Side-chain swaps in a minibinder for a CtsR family regulator

The target, a CtsR family transcriptional regulator from Kallipyga, or possibly one domain of it: MAGLTNDIEQFLLSLLEDCSDGSLEIGRNELAQKFDCAPSQINYVLMTRFTPYNGYYIESRRGGAGYIRIVRLSREPHSLVQRILEDPGLDQLTTDKCKHILTALEDQGIISREAMWLMRLATDDRALRGLENNERKMTRARILKNMLLAYVK

The starting binder, a helical protein of 84 residues: MSELIERQFATFLRGLADDLLEEAGPEELEEAFEEYRDEMEDIFKEFRRLYGLDEEEVRRLREVMKREYERARREFEERLRREQ

Predicted structure:
Amino acid sequence: MAGLTNDIEQFLLSLLEDCSDGSLEIGRNELAQKFDCAPSQINYVLMTRFTPYNGYYIESRRGGAGYIRIVRLSREPHSLVQRILEDPGLDQLTTDKCKHILTALEDQGIISREAMWLMRLATDDRALRGLENNERKMTRARILKNMLLAYVK
Amino acid sequence: MSELIERQFATFLRGLADDLLEEAGPEELEEAFEEYRDEMEDIFKEFRRLYGLDEEEVRRLREVMKREYERARREFEERLRREQ
């Protein structure tokens, strides 16, 4: 399962690297047949590995059953950081959301694994003990965004 | 929550419905729609896990789920009428 997921991901990434416009169109059924797997496994790879936090999004084309388009949002690592800093929907953060953001930044190579762990510890519930729940979410977001200023050029 | 995440969620729900509708024969349409309802929940749970959604974001995705459910229901019912 994990090996197949990685194989599908790497195949799609290799095809995307060859696309000059940053966009790949391919059939889900063709992928499922190529890898001898269920279409649900293809959807799992798309849903978990080709995410907006990883710099991609998926379009589905009506009339072409199982046809998909993978679009690369940005190749520049700091564009995700800028989107986070500027997003008012991220002015309050739960611990879980903060962890997902930091994990995505580490997966993209924007922050090191050590930085990701330090930032998680700096923003977890133990670090913010004593704050009311709403204030905690606001403080977590402020701390995260302040740390991310180090990664903006 | 990013508008892109909401659009991705809707895209996966719509793709699921299209796949099930295309795969189902006339006698399988009711089962296919029941499968759609179950798999929508699985996709929703995965999005909550992947993005650490808060309560407002969950509410917004539930609105997307309701919209896509009604759209799929109409398409499945329309298909049933044509098959009669």

The site spans helices, strands and loops of the target. The binder's first helix lies along the target's Arg28, Leu46, Met47, Pro52 and the strand around Ile58. Its second helix meets Met47, Thr48, Tyr53 and His100, and its third forms a salt bridge with Lys97. Every structure and binding outcome here is computed, not measured. Each trial alters the incumbent, the best design so far, and is compared with it.

Trial 1. True or false: swapping phenylalanine 12 to leucine would outperform the incumbent. Prediction: false, it would underperform by far. Phe12, in the binder's first helix, rests against the target's Leu46, Met47 and Ile58. With leucine, the binder cannot be placed reliably. Leucine is also hydrophobic, so the size and flat shape of the ring probably matter.

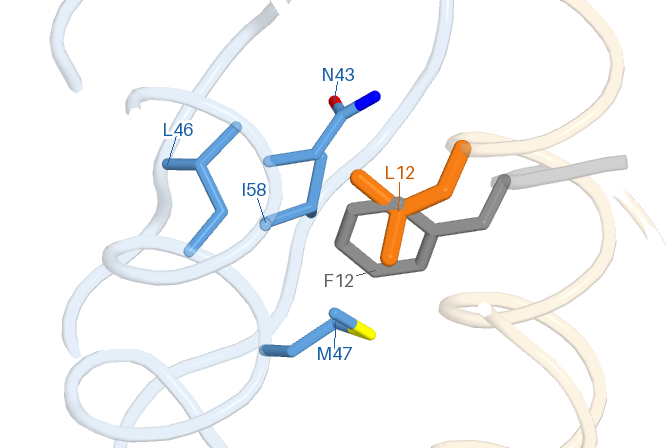
Phenylalanine 12 to leucine near the target's Leu46, Met47 and Ile58, with the old side chain gray, the new one orange and target residues blue. Each close-up shows one of several predicted models, with close polar atoms joined by dashes; a bond that most other predictions lack is treated as absent in the text.

Trial 2. Is binding affected by swapping phenylalanine 12 to tyrosine, aspartate 19 to phenylalanine and leucine 50 to tyrosine together? Prediction: it seems so, as binding weakens greatly. The swaps add a hydroxyl at a hydrophobic patch, remove the charge paired with the target's Arg28, and enlarge the second-helix residue lying against the target's Thr48. No dependable arrangement emerges, and no single swap can be blamed.

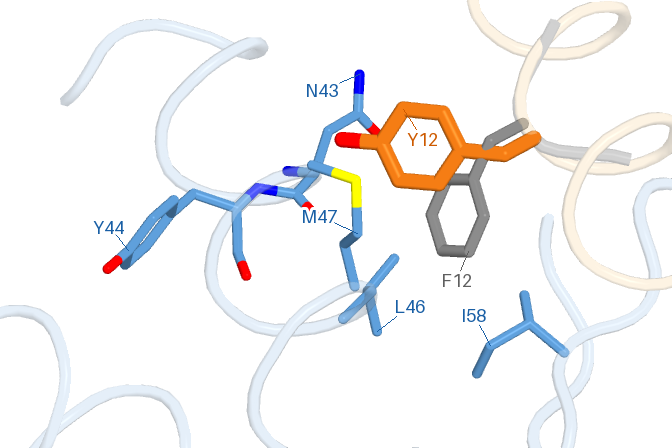
Phenylalanine 12 to tyrosine, overlaid on the earlier design's pose, near the target's Leu46, Met47 and Ile58.

Trial 3. Is phenylalanine 12 to asparagine affinity-enhancing, affinity-reducing or affinity-neutral? Prediction: strongly affinity-reducing. The binder's position becomes uncertain. A short, polar amide is probably a poor substitute for a ring that covers the target's nonpolar Leu46, Met47 and Ile58.

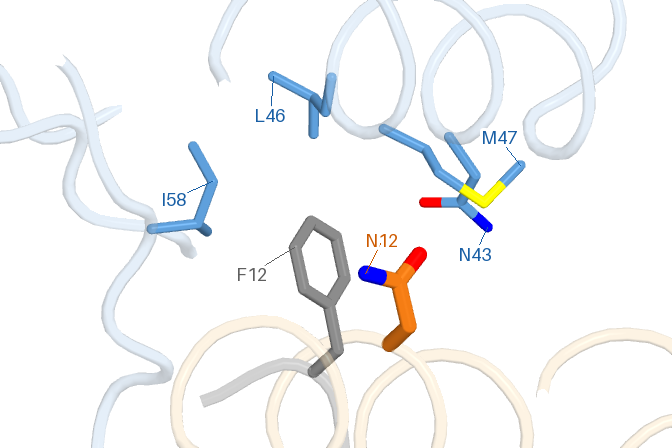
Phenylalanine 12 to asparagine near the target's Asn43, Leu46, Met47 and Ile58.

Trial 4. True or false: swapping tyrosine 51 to methionine would beat the incumbent. Prediction: false, it would fall far behind. Tyr51, in the binder's second helix, leans on the target's Thr51 and Tyr53. The variant has no trustworthy placement, which suggests that a flexible chain cannot replace the rigid aromatic ring here.

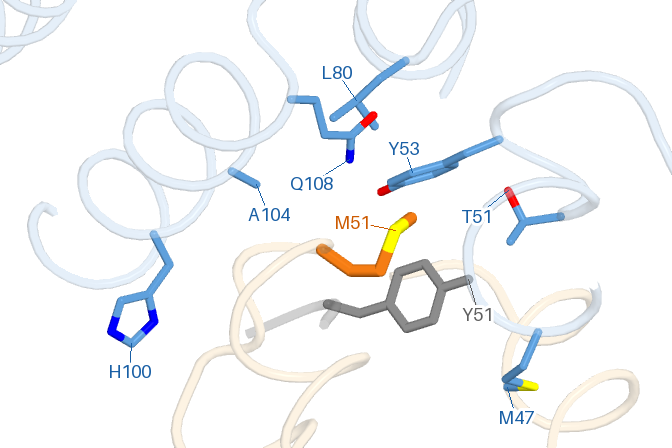
Tyrosine 51 to methionine near the target's Thr51, Tyr53 and His100.

Trial 5. Does glutamine 8 to methionine affect binding? Prediction: it seems to, with a large loss. Gln8, in the binder's first helix, fits against the target's Pro52, Tyr57 and Ile58 and hydrogen-bonds to the Ile58 backbone. Methionine is similar in length but has no amide to make that bond, which may be why the complex is left unresolved.

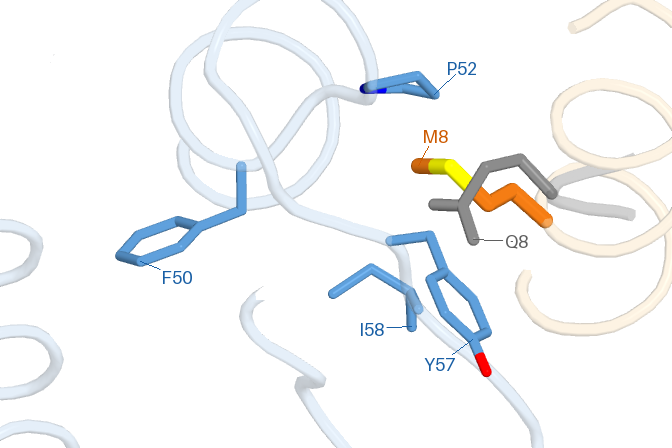
Glutamine 8 to methionine near the target's Pro52, Tyr57 and Ile58.

Trial 6. Does glutamine 8 to tryptophan enhance affinity, reduce it or leave it unchanged? Prediction: it reduces affinity sharply. Again the binder finds no convincing position. Neither a slim nor a bulky hydrophobic residue replaces glutamine, pointing to its amide bond with the target's Ile58 backbone as the likely requirement.

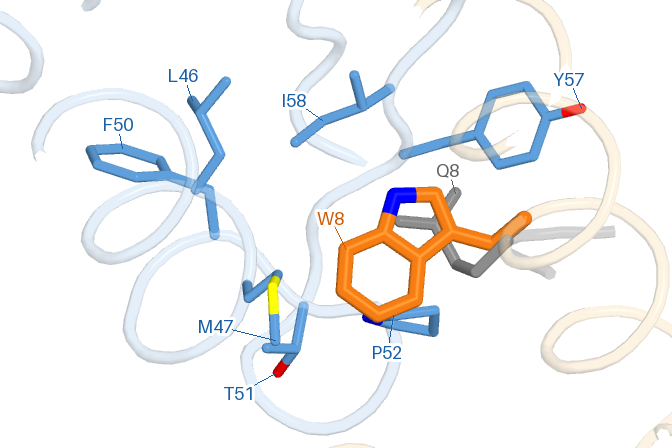
Glutamine 8 to tryptophan near the target's Phe50, Pro52, Tyr57 and Ile58.

Trial 7. True or false: swapping serine 2 to arginine, arginine 7 to asparagine and glutamate 46 to leucine would outperform the incumbent. Prediction: true. In the binder's second helix, Leu46 keeps glutamate's contacts with the target's Met47 and Thr48 and adds Tyr44. In the first helix, position 2 still makes no lasting contact, while Asn7 now grazes the target's Tyr57. The binder's Met1 takes up contact with the target's Pro52 as Gln8 loses it. Leucine plausibly suits its largely nonpolar surroundings better than a charge does, but its contribution is not isolated. All three swaps are carried forward.

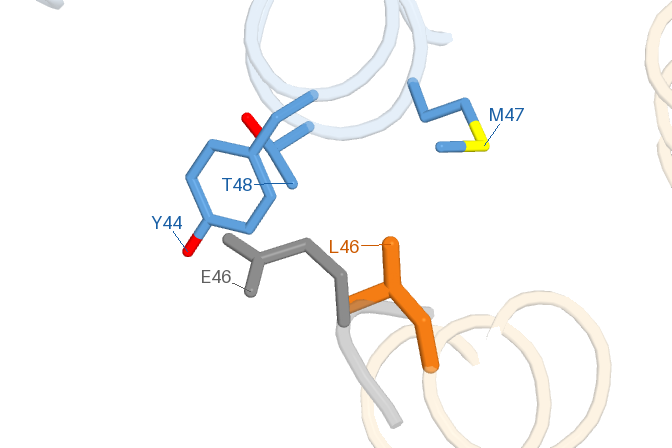
Glutamate 46 to leucine near the target's Tyr44, Met47 and Thr48.

Trial 8. Does arginine 49 to glutamate affect binding? Prediction: it doesn't appear to. In this comparison, Arg49 in the binder's second helix has no persistent partner, and glutamate only brushes the target's Asp96. Small gains elsewhere, including the binder's Leu50 against the target's His100, bring no clear advantage. The side chain is probably too peripheral for its charge to matter much. The incumbent stays.

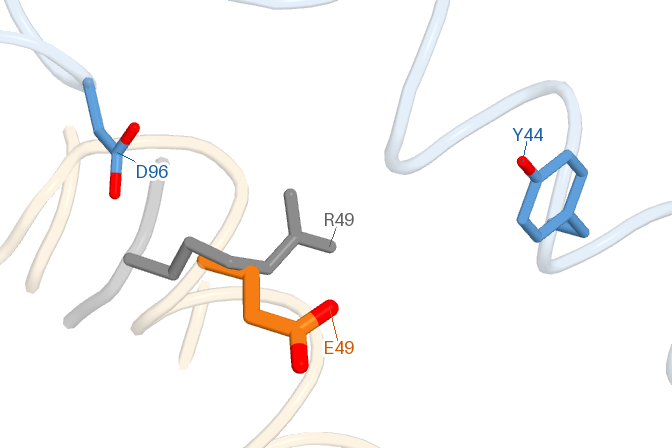
Arginine 49 to glutamate near the target's Tyr44 and Asp96.

Trial 9. Taken together, are phenylalanine 12 to valine, tyrosine 51 to tryptophan and glycine 52 to tyrosine affinity-enhancing, affinity-reducing or affinity-neutral? Prediction: strongly affinity-reducing. Valine shrinks the cover over the target's hydrophobic patch, tryptophan adds bulk beside its Thr51 and Tyr53, and tyrosine puts a ring in a binder loop that only skimmed its Thr94 and Lys97. The binder cannot be located with confidence. Losing Phe12 could be enough, but the effects are not separated.

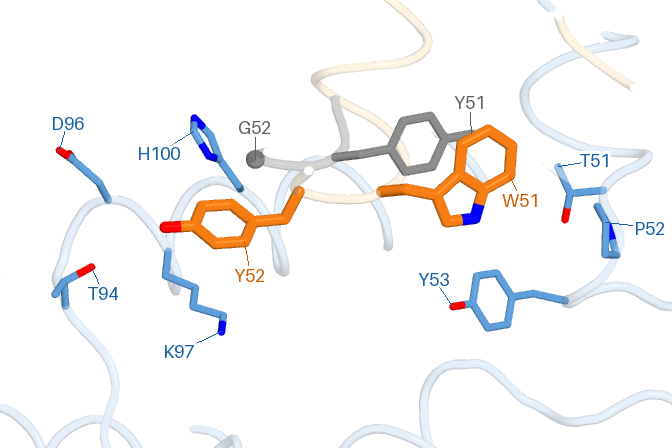
Tyrosine 51 to tryptophan and glycine 52 to tyrosine near the target's Thr51, Tyr53, Thr94 and Lys97.

Trial 10. True or false: swapping glycine 15 to phenylalanine would surpass the incumbent. Prediction: true. Gly15, one helical turn from Phe12, hardly reaches the target's Arg28. The new ring nestles against Arg28, Ile58, Ser60 and Ile68, apparently filling a space that glycine leaves empty. The binder's Thr11 loses its contact with Ser60, but its Asp19 gains a hydrogen bond to the target's Asn43, and its Met1 and Gly52 gain backbone bonds with the target's Asp87 and His100, respectively. Phe15 joins the incumbent.

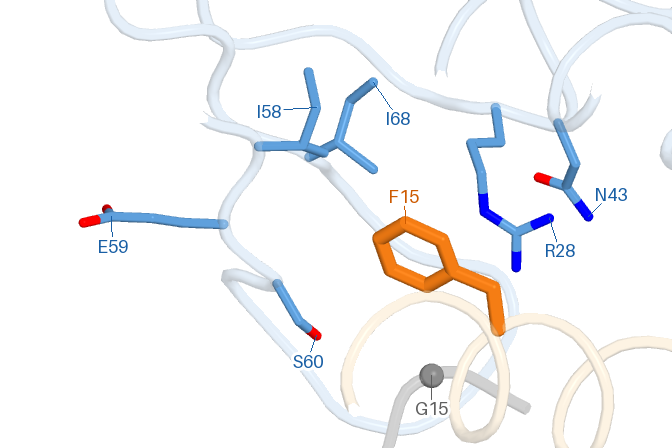
Glycine 15 to phenylalanine near the target's Arg28, Ile58, Ser60 and Ile68.

Trial 11. Does phenylalanine 47 to isoleucine affect binding? Prediction: it seems to, as binding weakens. Phe47, in the binder's second helix, presses on the target's Met47, whereas isoleucine scarcely meets it. Several backbone hydrogen bonds with the target's Asp87 and His100 also disappear. Aromatic rings pair well with methionine, and the shorter, branched chain probably lacks the reach.

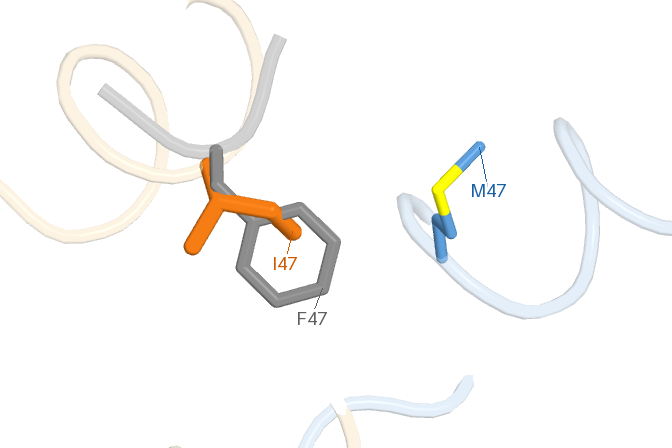
Phenylalanine 47 to isoleucine beside the target's Met47.

Trial 12. Is phenylalanine 15 to tyrosine affinity-enhancing, affinity-reducing or affinity-neutral? Prediction: affinity-reducing. Tyrosine keeps contact with the target's Arg28 and Ile68 but loses Ile58 and Ser60, and the binder's Gly52 gives up its bond with the target's His100. The added hydroxyl may stop the ring from seating as fully. Phe15 stays.

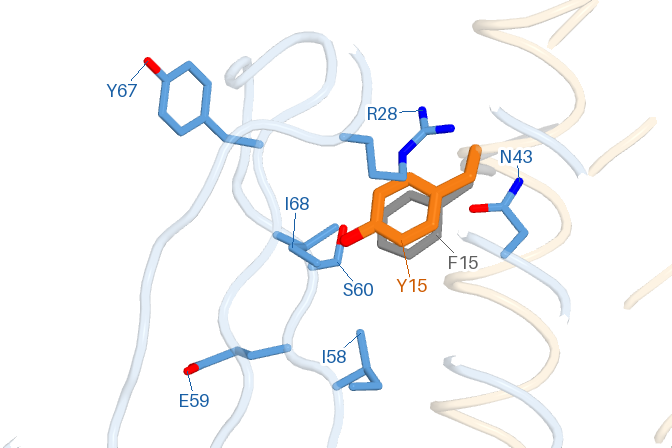
Phenylalanine 15 to tyrosine near the target's Arg28, Ile58, Ser60 and Ile68.

Trial 13. True or false: phenylalanine 12 to asparagine, now with Phe15 present, would outperform the incumbent. Prediction: false, it would underperform. Asparagine retains the target's Met47 but loses Leu46 and Ile58, and the binder's Leu50 parts from the target's Thr48. Unlike in trial 3, the binder still has a defined position, perhaps because the swaps adopted since then supply other support.

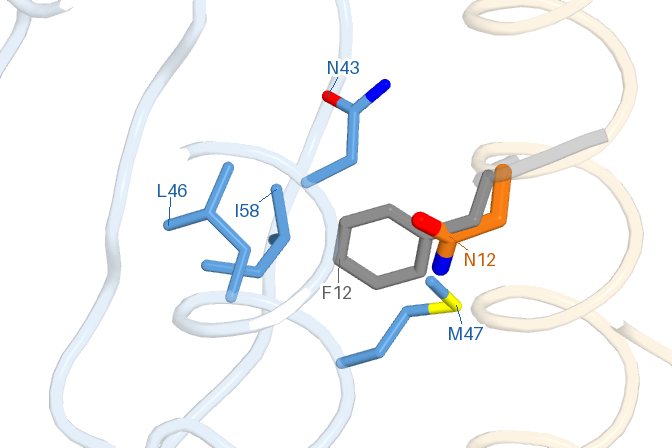
Phenylalanine 12 to asparagine beside the target's Leu46, Met47 and Ile58.

Trial 14. Does alanine 17 to valine affect binding? Prediction: it doesn't appear to. Neither residue engages the target from this spot in the binder's first helix, which probably explains the tie. Contacts elsewhere shift both ways: the binder's Phe12 gains the target's Asn43, for example, while its Leu50 loses Thr48. The incumbent keeps alanine.

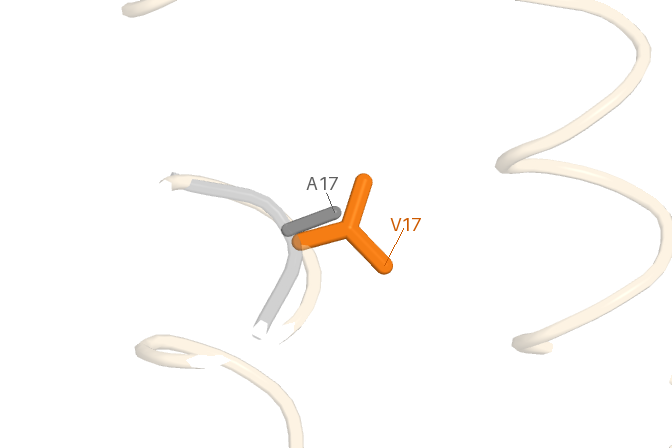
Alanine 17 to valine, with no target residue near enough to be drawn.

Trial 15. Does glycine 52 to alanine enhance affinity, reduce it or leave it unchanged? Prediction: it enhances affinity. In the loop after the binder's second helix, glycine makes a backbone hydrogen bond with the target's His100, while alanine instead rests against Asp96. The binder's Met1 and Arg2 also gain contacts with the target's Asp87, though its Arg49 loses a backbone bond with His100. The methyl group may add a snug contact or steady the loop, but these mixed changes do not settle the cause. Ala52 is carried forward.

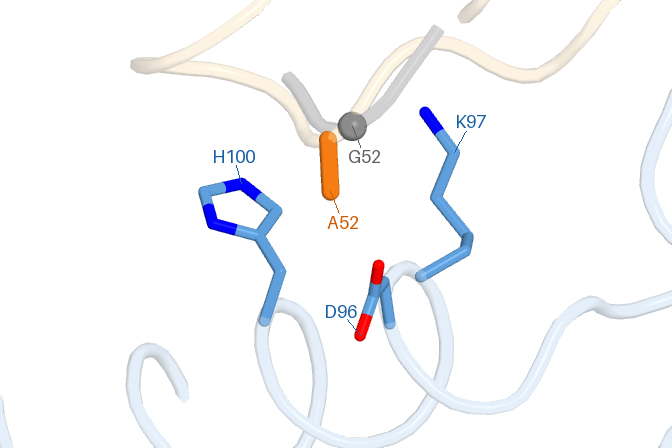
Glycine 52 to alanine near the target's Asp96, Lys97 and His100.

Trial 16. True or false: phenylalanine 12 to asparagine, now with Ala52 present too, would beat the incumbent. Prediction: false, it would do worse. Once more the side chain keeps only the target's Met47, letting go of Leu46 and Ile58. A new backbone bond between the binder's Ala52 and the target's Lys97 apparently cannot make up for the uncovered hydrophobic surface.

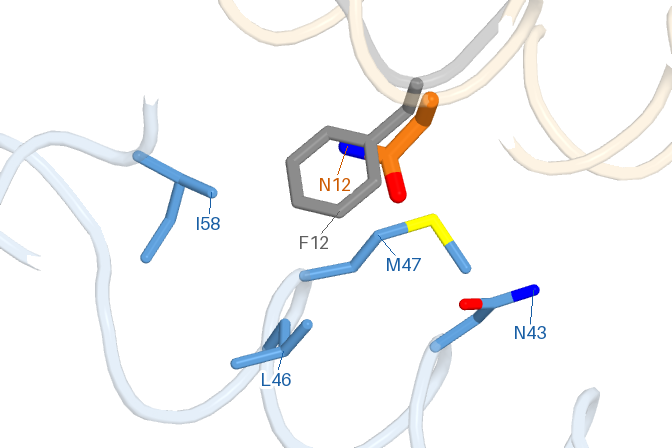
Phenylalanine 12 to asparagine among the target's Asn43, Leu46, Met47 and Ile58.

Trial 17. Does glutamate 22 to tryptophan affect binding? Prediction: it seems to, as binding weakens. Glu22, in the binder's first helix, lightly touches the target's Ala65, and tryptophan finds no regular partner. Farther away, the binder's Met1 and Arg2 lose the target's Asp87, and its Leu50 trades a backbone bond with His100 for one with Gln108. Its Arg49 gains a salt bridge with the target's Asp107. The interface appears to shift, but the local contacts do not explain why. Glutamate stays.

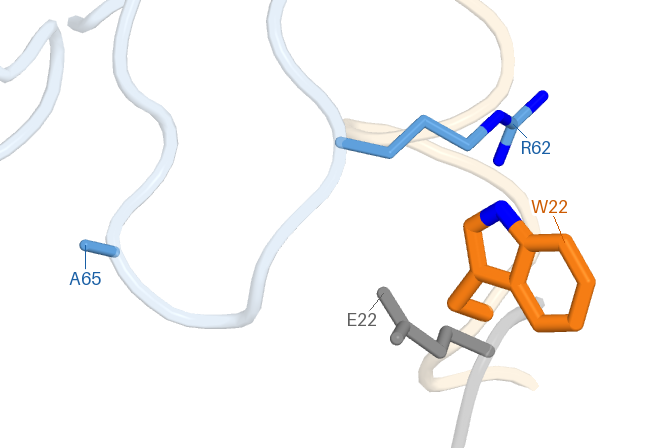
Glutamate 22 to tryptophan near the target's Arg62 and Ala65.

The best design overall comes from trial 15: MRELIENQFATFLRFLADDLLEEAGPEELEEAFEEYRDEMEDIFKLFRRLYALDEEEVRRLREVMKREYERARREFEERLRREQ

It carries serine 2 to arginine, arginine 7 to asparagine, glycine 15 to phenylalanine, glutamate 46 to leucine and glycine 52 to alanine. It is predicted to bind far better than the starting design, and its interface is modelled with confidence.

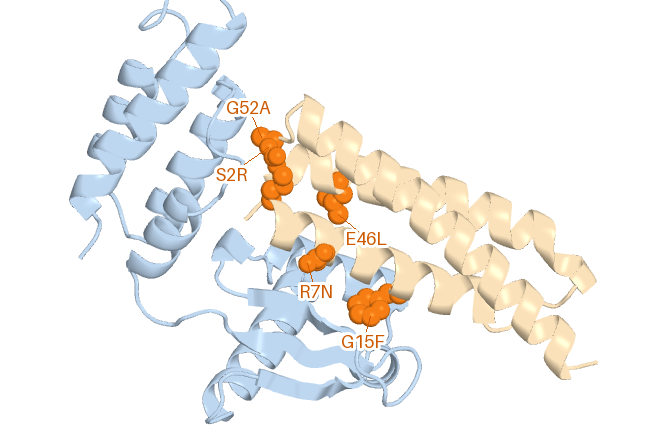
The whole final complex, with the target pale blue, the binder pale orange and side chains that differ from the start as orange spheres.

What does this target want from a binder? Along the first helix, the predictions favor phenylalanine at position 12, covering the target's Leu46, Met47 and Ile58, and another at 15, set among its Arg28, Ile58, Ser60 and Ile68. They favor glutamine at 8, whose amide can bond to the target's strand backbone. In the second helix they favor Phe47 against the target's Met47 and Tyr51 against its Thr51 and Tyr53, followed by a small alanine at 52.

The binder's Leu46 and Leu50 add packing, and its Asp19 and Glu57 pair with the target's Arg28 and Lys97, though none of these is tested alone. Positions 17 and 49 tolerate the swaps tried. The predictions argue against smaller or polar residues at 12, hydrophobic replacements at 8, an added hydroxyl at 15, giving up the rings at 47 and 51, and tryptophan at 22.